# A nanobody on the helix and loops of a HIT domain protein

The nanobody covered a largely nonpolar surface on a HIT domain-containing protein from Actinomycetes, made of a helix face, neighbouring strands and loops bearing aromatic side chains. All structures and outcomes here are model predictions, and none has been checked by experiment.

Target sequence: MFNHEPDGYRCPFCRVLAGIDDEANTQRDIVLRTADAAALIAPRWWPNNHGHVLVVPTAHHENLYDLPDRYGHAVHDVVRRVAVAMRDSYGCDGVSTRQHNEPAGDQDVWHHHVHVFPRYVGDDLHGSTPYERFVPG

Starting nanobody: QVQLQESGGGLVQPGGSLRLSCIASGRTFNLVQMGWFRQVPGKERTFVSGIFHLFDFTYYVNSVKGRFTISRDRAKNTVYLQMNSLKPEDTAVYYCAAEDAATGKIYWGQGTQVTVSS

Backbone model:
């Protein structure tokens, strides 16, 4: 519903979940996988919010509007697990989630994904610009 | 501030094994990941292996995959690199690194020499 993906869209999340590595995503970025959702190390991190993770449904659904309840619930469960693990692992002061729909909503990959950010008092997430994290190898 | 102390390097025959340790001290609560890099004289440091602290997810450069294993002991603030089936090309100074999630600052240890000599 209100779709923007072009015909023949090569979805990076579908590809990595299917075992196909490419320049943007690799198998080694998947840190948690369930039947219906997966958590991936984000390719870009904000300066004061390193360790940012993306949570996606394992099936291709472009946006929030038509996301089946099954996948919505699965994504939410993984988001919760990631957020709790961030608090325990990073000692962050809080967690923010963000989800974008359509170009005006800042969506740039046509597969539903939720950002999970570790947050720190004064981190200026909204006032800073992300960069490609160093990917060894 | 985070301080990293490596140990476990040494001289070993090809096909042998070594286990490196890296103890982190100081403000270690905000680390997003830790890992190992290595450096041959006259060359830049290159990545070897890392552990992402969320779910202890591990990753490796292809040349060491299947031979090296990274792990950590959360209670001891220690990361290990088990190096098996060592080859002469693994000879290098091995550095531990840790990354702060809140600042992105990377902390480095002093390095430990690994020499694989036939």
């Amino acid at each position: 519903m209100f779709n923007h993906e072009p015909d023949g869209y090569r979805c990076p999340f579908c590809r990595v979940l299917a075992g196909i590595d490419d320049e943007a995503n690799t198998q080694r970025d998947i840190v948690l996988r369930t039947a219906d959702a997966a958590a991936l190390i984000a390719p870009r991190w904000w300066p004061n919010n390193h360790g940012h993770v993306l949570v996606v449904p394992t099936a291709h659904h472009e946006n929030l509007y038509d996301l089946p309840d099954r996948y919505g619930h699965a994504v939410h469960d993984v988001v919760r697990r990631v957020a709790v693990a961030m608090r325990d692992s990073y000692g962050c002061d809080g967690v923010s989630t963000r989800q974008h729909n359509e170009p005006a909503g800042d969506q740039d990959v046509w597969h539903h994904h939720v950002h999970v950010f570790p947050r720190y008092v004064g981190d200026d997430l909204h006032g800073s610009t992300p960069y490609e994290r160093f990917v060894p190898g | 501030q985070v301080q990293l102390q490596e140990s476990g390097g040494g001289l070993v025959q090809p096909g042998g094994s070594l286990r490196l340790s890296c103890i982190a001290s100081g403000r270690t609560f905000n680390l997003v990941q830790m890992g190992w890099f290595r450096q041959v004289p006259g060359k830049e440091r290159t990545f070897v292996s890392g552990i992402f602290h969320l779910f202890d997810f591990t990753y490796y450069v292809n040349s060491v995959k299947g031979r090296f294993t990274i792990s950590r002991d959360r209670a001891k603030n220690t990361v290990y690199l088990q190096m098996n089936s060592l080859k002469p090309e693994d000879t290098a100074v091995y550095y531990c690194a840790a990354e702060d999630a809140a600042t992105g600052k990377i902390y480095w240890g002093q390095g430990t020499q690994v020499t694989v000599s036939s």

Numbering is sequential along each chain. The binder's CDR2 lay across target V31, I41 and the helix around A85, while CDR1 met target Y90 and CDR3 reached target H50 and Y120. Each design was compared with the parent, the best design up to that point.

## The CDR3 tip and the rim of CDR2

A102->R left predicted binding about where it was. Arginine rested against target Y120 as alanine had, so the longer side chain seemed tolerated without adding much. The parent was kept.

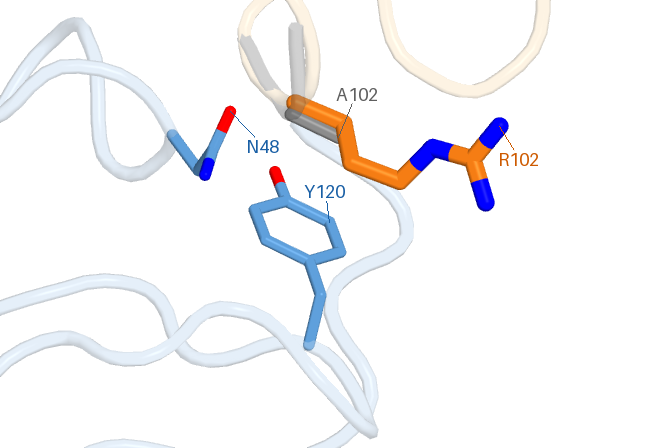
A102->R near target N48 and Y120, with the old side chain gray, the new one orange and target residues blue, as in all close-ups. The close-ups each come from a single predicted structure, whose polar contacts are dashed; the text counts only contacts that most of the models share.

After H53->N + Y59->E + A101->H, the binder was predicted to hold far more loosely, and it could not be placed reliably. Binder H53 and Y59 had only grazed the target, whereas A101 had touched target Y90 and shared a backbone hydrogen bond with target H50. Histidine may have crowded that spot, though it was never tried alone.

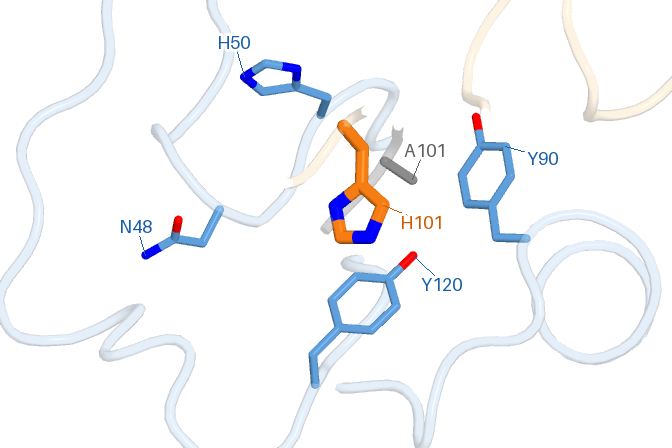
A101->H among target N48, H50, Y90 and Y120.

## CDR2 over the target's V31 and I41

Introducing V32->K + F52->Y + F57->T gave much weaker predicted binding and an uncertain complex. Binder V32 had leaned on target Y90, and both phenylalanines on the patch around target V31. Burying lysine's charge could be costly, but the three effects were not separable.

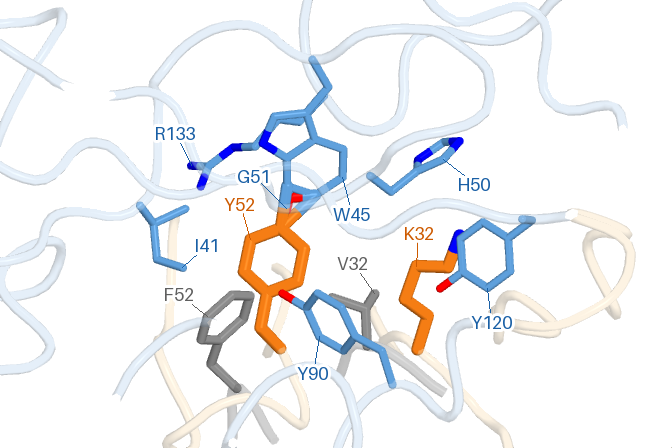
F52->Y and V32->K with target I41, W45, H50 and Y90.

F29->W + F52->Y + F57->L impaired predicted binding, again without a dependable structure. Binder F29 had been peripheral, while F57 had covered target R28, I30 and V31. Leucine kept the nonpolar character but lacked the flat ring, one possible cause among several.

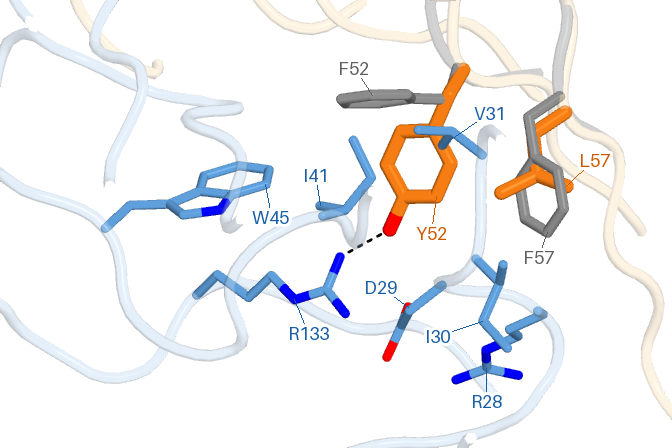
F52->Y and F57->L beside target R28, D29, V31 and I41.

After F29->L + E99->Q + G104->S, the modelled binder held more loosely. The new leucine and serine stayed marginal, but glutamine lost the hydrogen bond from binder E99 to target H50, and binder F52 slipped off target V31 and G51. Either loss may have contributed.

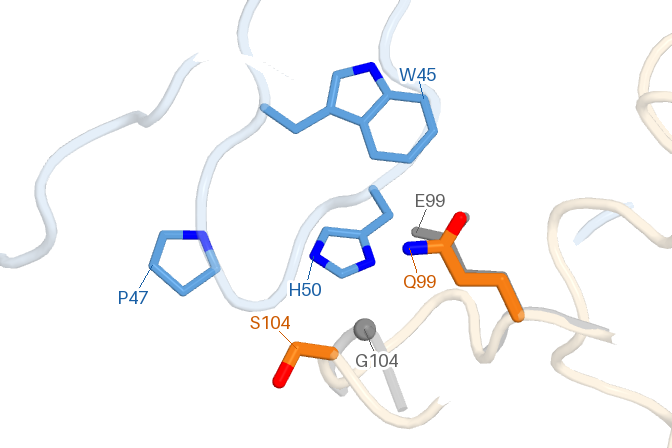
E99->Q and G104->S near target W45, P47 and H50.

With F52->Y alone, predicted binding held steady. The ring stayed on target V31 and I41 and gained a hydrogen bond to target D29, while binder V32 took over its contacts with target W45 and G51. The bond from binder E99 to target H50 disappeared, so gains and losses apparently balanced. The starting design remained the parent.

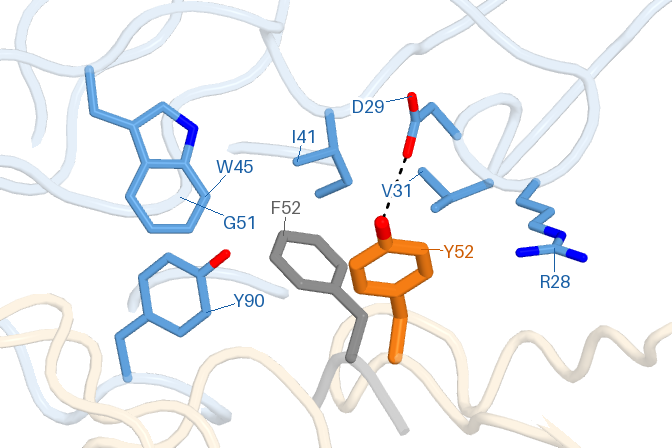
F52->Y with target D29, V31, I41 and W45.

## The helix face and the loops around Y90 and H50

L54->Y sharply impaired predicted binding and left the binder's position unresolved. Leucine had nestled against A85 and M86 on the target helix, where a rigid phenol ring was probably too bulky.

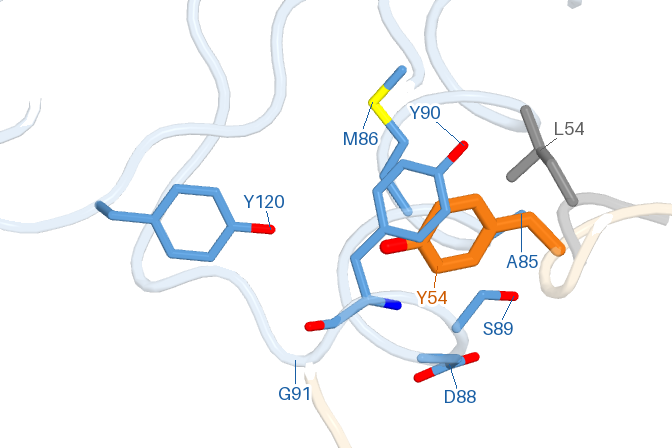
L54->Y, laid onto the earlier design's pose, near target A85, M86, S89 and Y90.

After E99->W, the binder was expected to bind far more loosely, and no trustworthy complex emerged. Glutamate had hydrogen-bonded to target H50, and the large indole may simply not have fitted there.

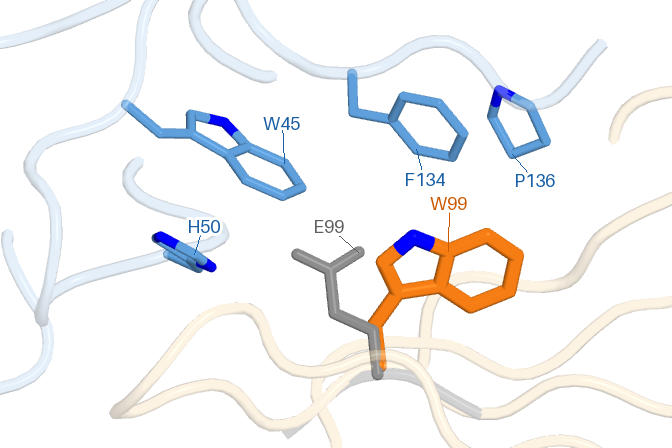
E99->W among target W45, H50, F134 and P136.

Introducing F29->W + L31->I + F52->Y brought much looser predicted binding, with no reliable placement. Binder F29 and L31 had only brushed target S89 and Y90. Since the tyrosine was neutral alone, suspicion fell on the CDR1 pair, perhaps through a change in loop shape.

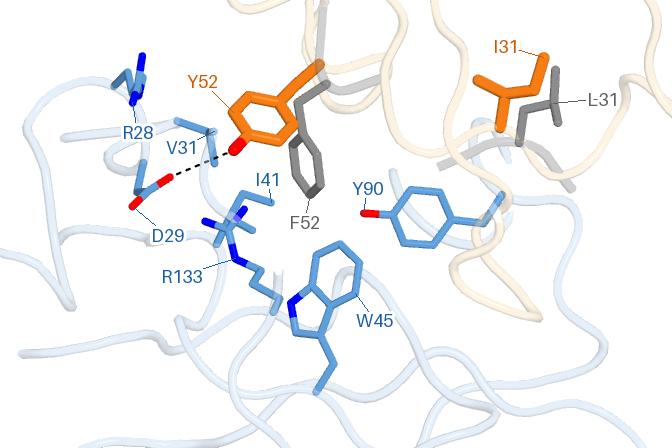
F52->Y and L31->I with target D29, V31, W45 and Y90.

## The V31 strand and the Y90 backbone

F52->Y + F57->I + G104->I weakened predicted binding and left the arrangement in doubt. Isoleucine replaced the ring over target V31, and another replaced a glycine near target P47 and H50. Either branched side chain might have fitted poorly.

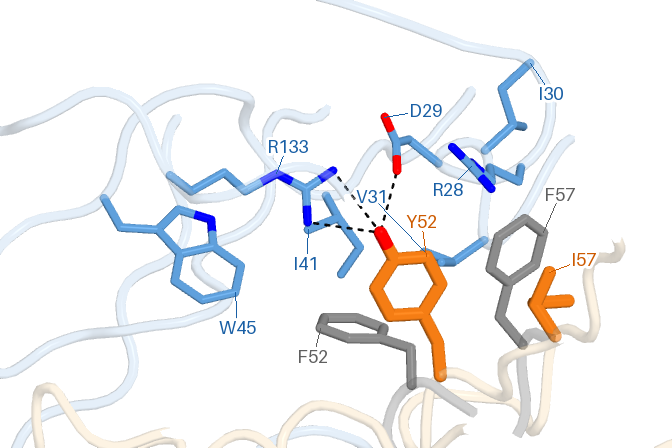
F52->Y and F57->I near target R28, I30, V31 and I41.

After F57->D, computed binding was far weaker, and the complex was poorly defined. Although target R28 was close, aspartate put a charge against the nonpolar target I30 and V31, probably at a high cost in lost hydration.

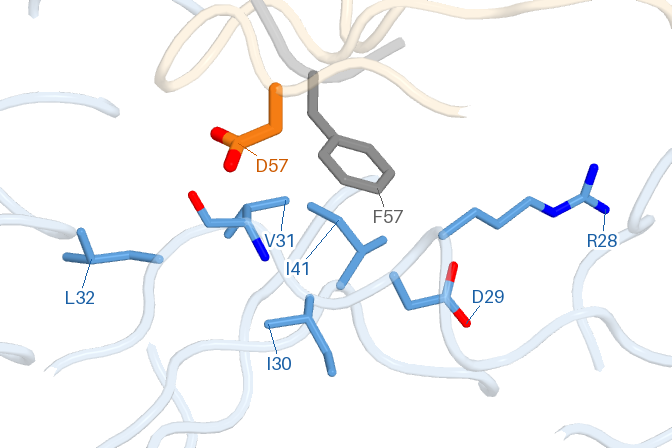
F57->D beside target R28, I30, V31 and L32.

With H53->F + F57->T + E99->R, the prediction was looser binding and no settled structure. The set removed the ring over target V31, added one near target S89 and reversed the charge beside target H50. No single mutation could be blamed.

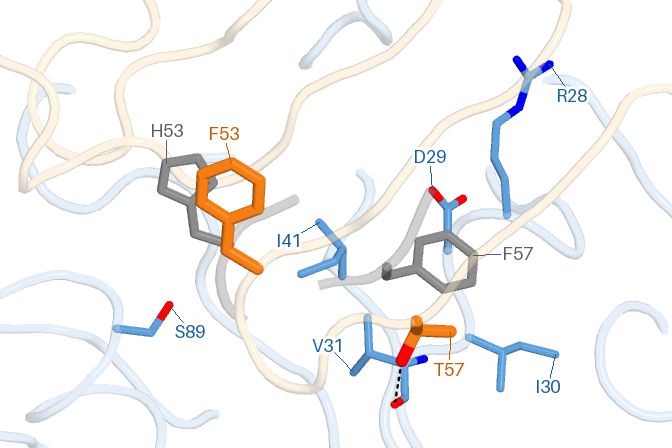
F57->T and H53->F with target R28, V31 and S89.

N30->G impaired predicted binding. Asparagine had hydrogen-bonded to the backbone of target Y90, and glycine gave up that bond. Binder F29 moved onto target Y90 and G91, but binder F52 lost target V31 and G51, suggesting that the asparagine helped seat the binder.

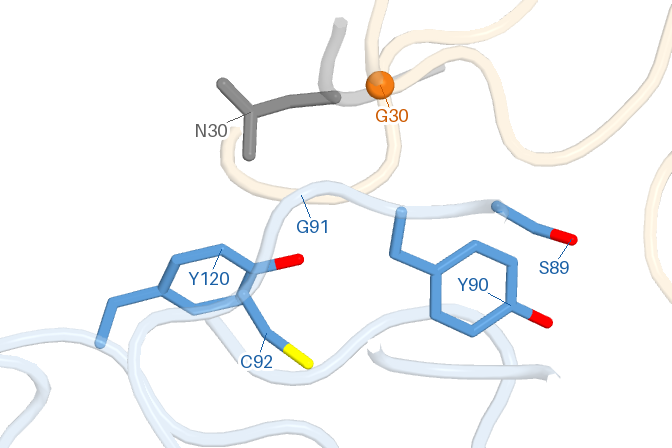
N30->G next to target S89, Y90 and G91.

After F52->Y + F57->T + A102->R, the binder was predicted to hold more tightly. Tyrosine hydrogen-bonded to target D29 and R133, and arginine stayed on target Y120. Threonine kept touching target V31 and added a hydrogen bond to its backbone, which phenylalanine's side chain could not offer. The tyrosine and arginine had each been neutral alone, and threonine had appeared in weaker combinations, so the gain belonged to the set. This design became the parent.

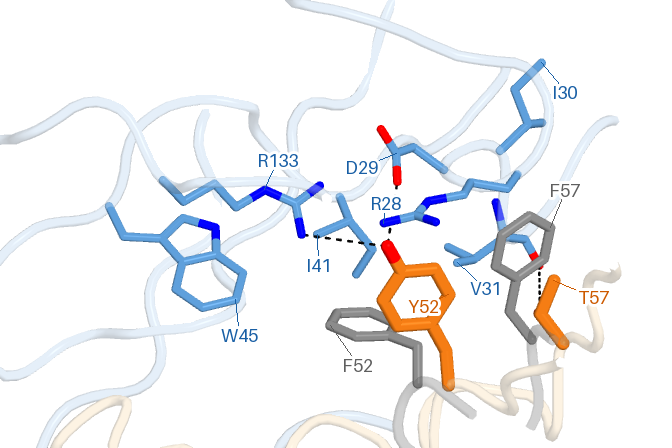
F52->Y and F57->T with target D29, V31, I41 and R133.

## The patch from W45 to the helix

Introducing E99->L gave much tighter predicted binding. In this parent, glutamate had lost its bond to target H50 and lay against target W45. Leucine kept that contact, and binder L31 gained a backbone hydrogen bond to target S89. A moderately sized nonpolar group probably suited the indole better than an unpaired charge did. The mutation was carried forward.

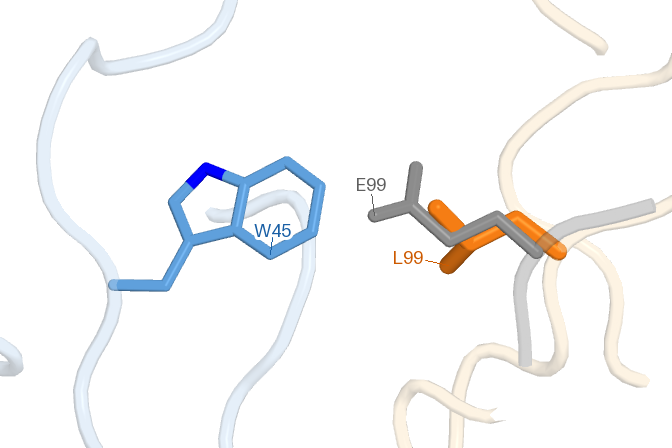
E99->L against target W45.

Y52->K + T57->P + Y59->D greatly impaired predicted binding. Lysine lost target D29 and V31, although it reached the backbone of target R28, and proline lost the hydrogen bond to target V31. Aspartate formed a salt bridge with target R28, but that apparently could not repay the losses.

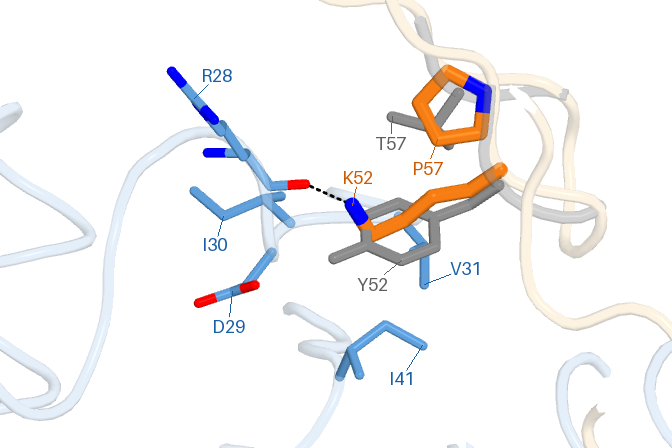
Y52->K and T57->P beside target R28, D29, V31 and I41.

After L54->F, the modelled binder held far more loosely. The ring kept leucine's contacts with target A85, M86 and Y90 and also reached target V31, I41 and V53. However, binder V32 left target H50 and G51, and binder L31 lost its bond to target S89. As with tyrosine here, extra bulk probably disturbed the fit, even though the ring touched more of the target.

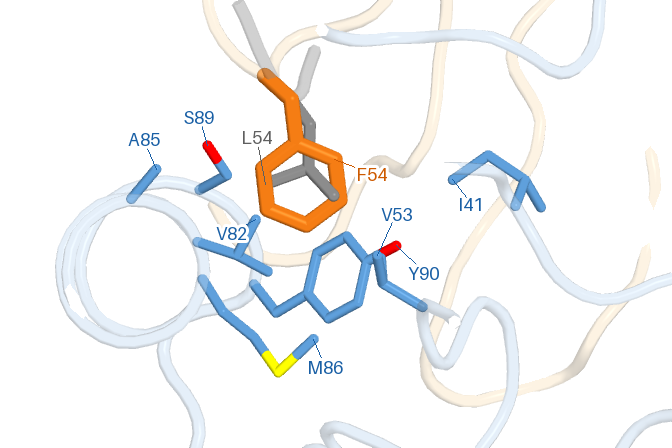
L54->F among target I41, V53, A85, M86 and Y90.

## CDR1 and the loop at F134 and P136

With F29->G + V32->M + I106->W, predicted binding tightened. Binder I106 had made no lasting contact, whereas tryptophan lay against target F134 and P136, both good partners for an aromatic ring. Methionine kept target G51 and Y90, glycine remained peripheral, and binder N30 hydrogen-bonded to the backbone of target Y90 and G91. The added nonpolar surface was a plausible contributor, though it was not isolated. All three mutations were kept.

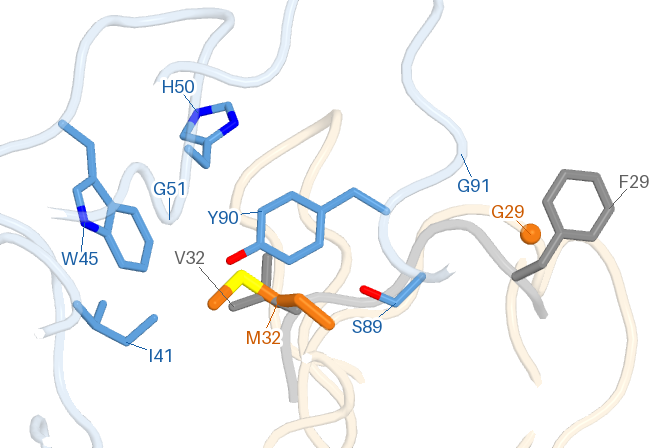
V32->M and F29->G near target G51, S89, Y90 and G91.

## What the target wants from a binder

The best design overall carried F29->G + V32->M + F52->Y + F57->T + E99->L + A102->R + I106->W. It was predicted to bind far better than the start, with a confidently modelled interface.

Final nanobody: QVQLQESGGGLVQPGGSLRLSCIASGRTGNLMQMGWFRQVPGKERTFVSGIYHLFDTTYYVNSVKGRFTISRDRAKNTVYLQMNSLKPEDTAVYYCAALDARTGKWYWGQGTQVTVSS

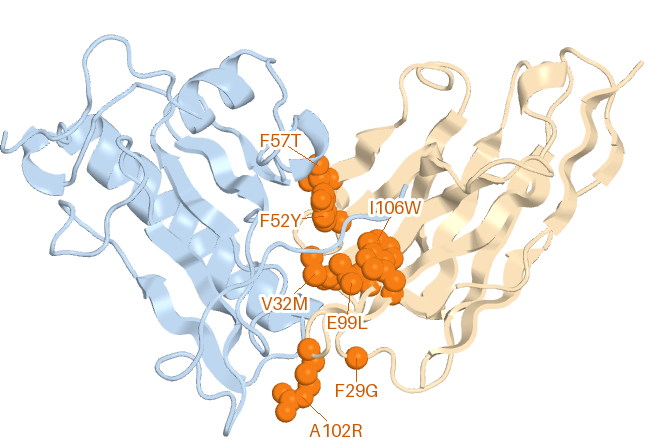
The final complex, with the target pale blue, the binder pale orange and side chains that differ from the start as orange spheres.

The predictions favored a closely fitted nonpolar centre. On the binder, that meant an aromatic ring at 52 over target V31 and I41, leucine at 54 against target A85 and M86, and leucine at 99 on target W45, the clearest single gain. Binder F55, never varied, lay between the target strand and helix. Methionine at 32 on target Y90 and tryptophan at 106 on target F134 and P136 extended this surface as part of a favorable set.

Around that centre, the models favored hydrogen bonds to the target backbone, from binder N30 to target Y90 and G91 and, in the right company, from binder T57 to target V31. The backbone of the binder's CDR3 also bonded to target H50.

They disfavored aromatic rings at binder position 54, tryptophan at 99, aspartate at 57 and glycine at 30. Lysine at 32 or 52 appeared only in much weaker combinations, which makes charge in the nonpolar centre a further thing to avoid.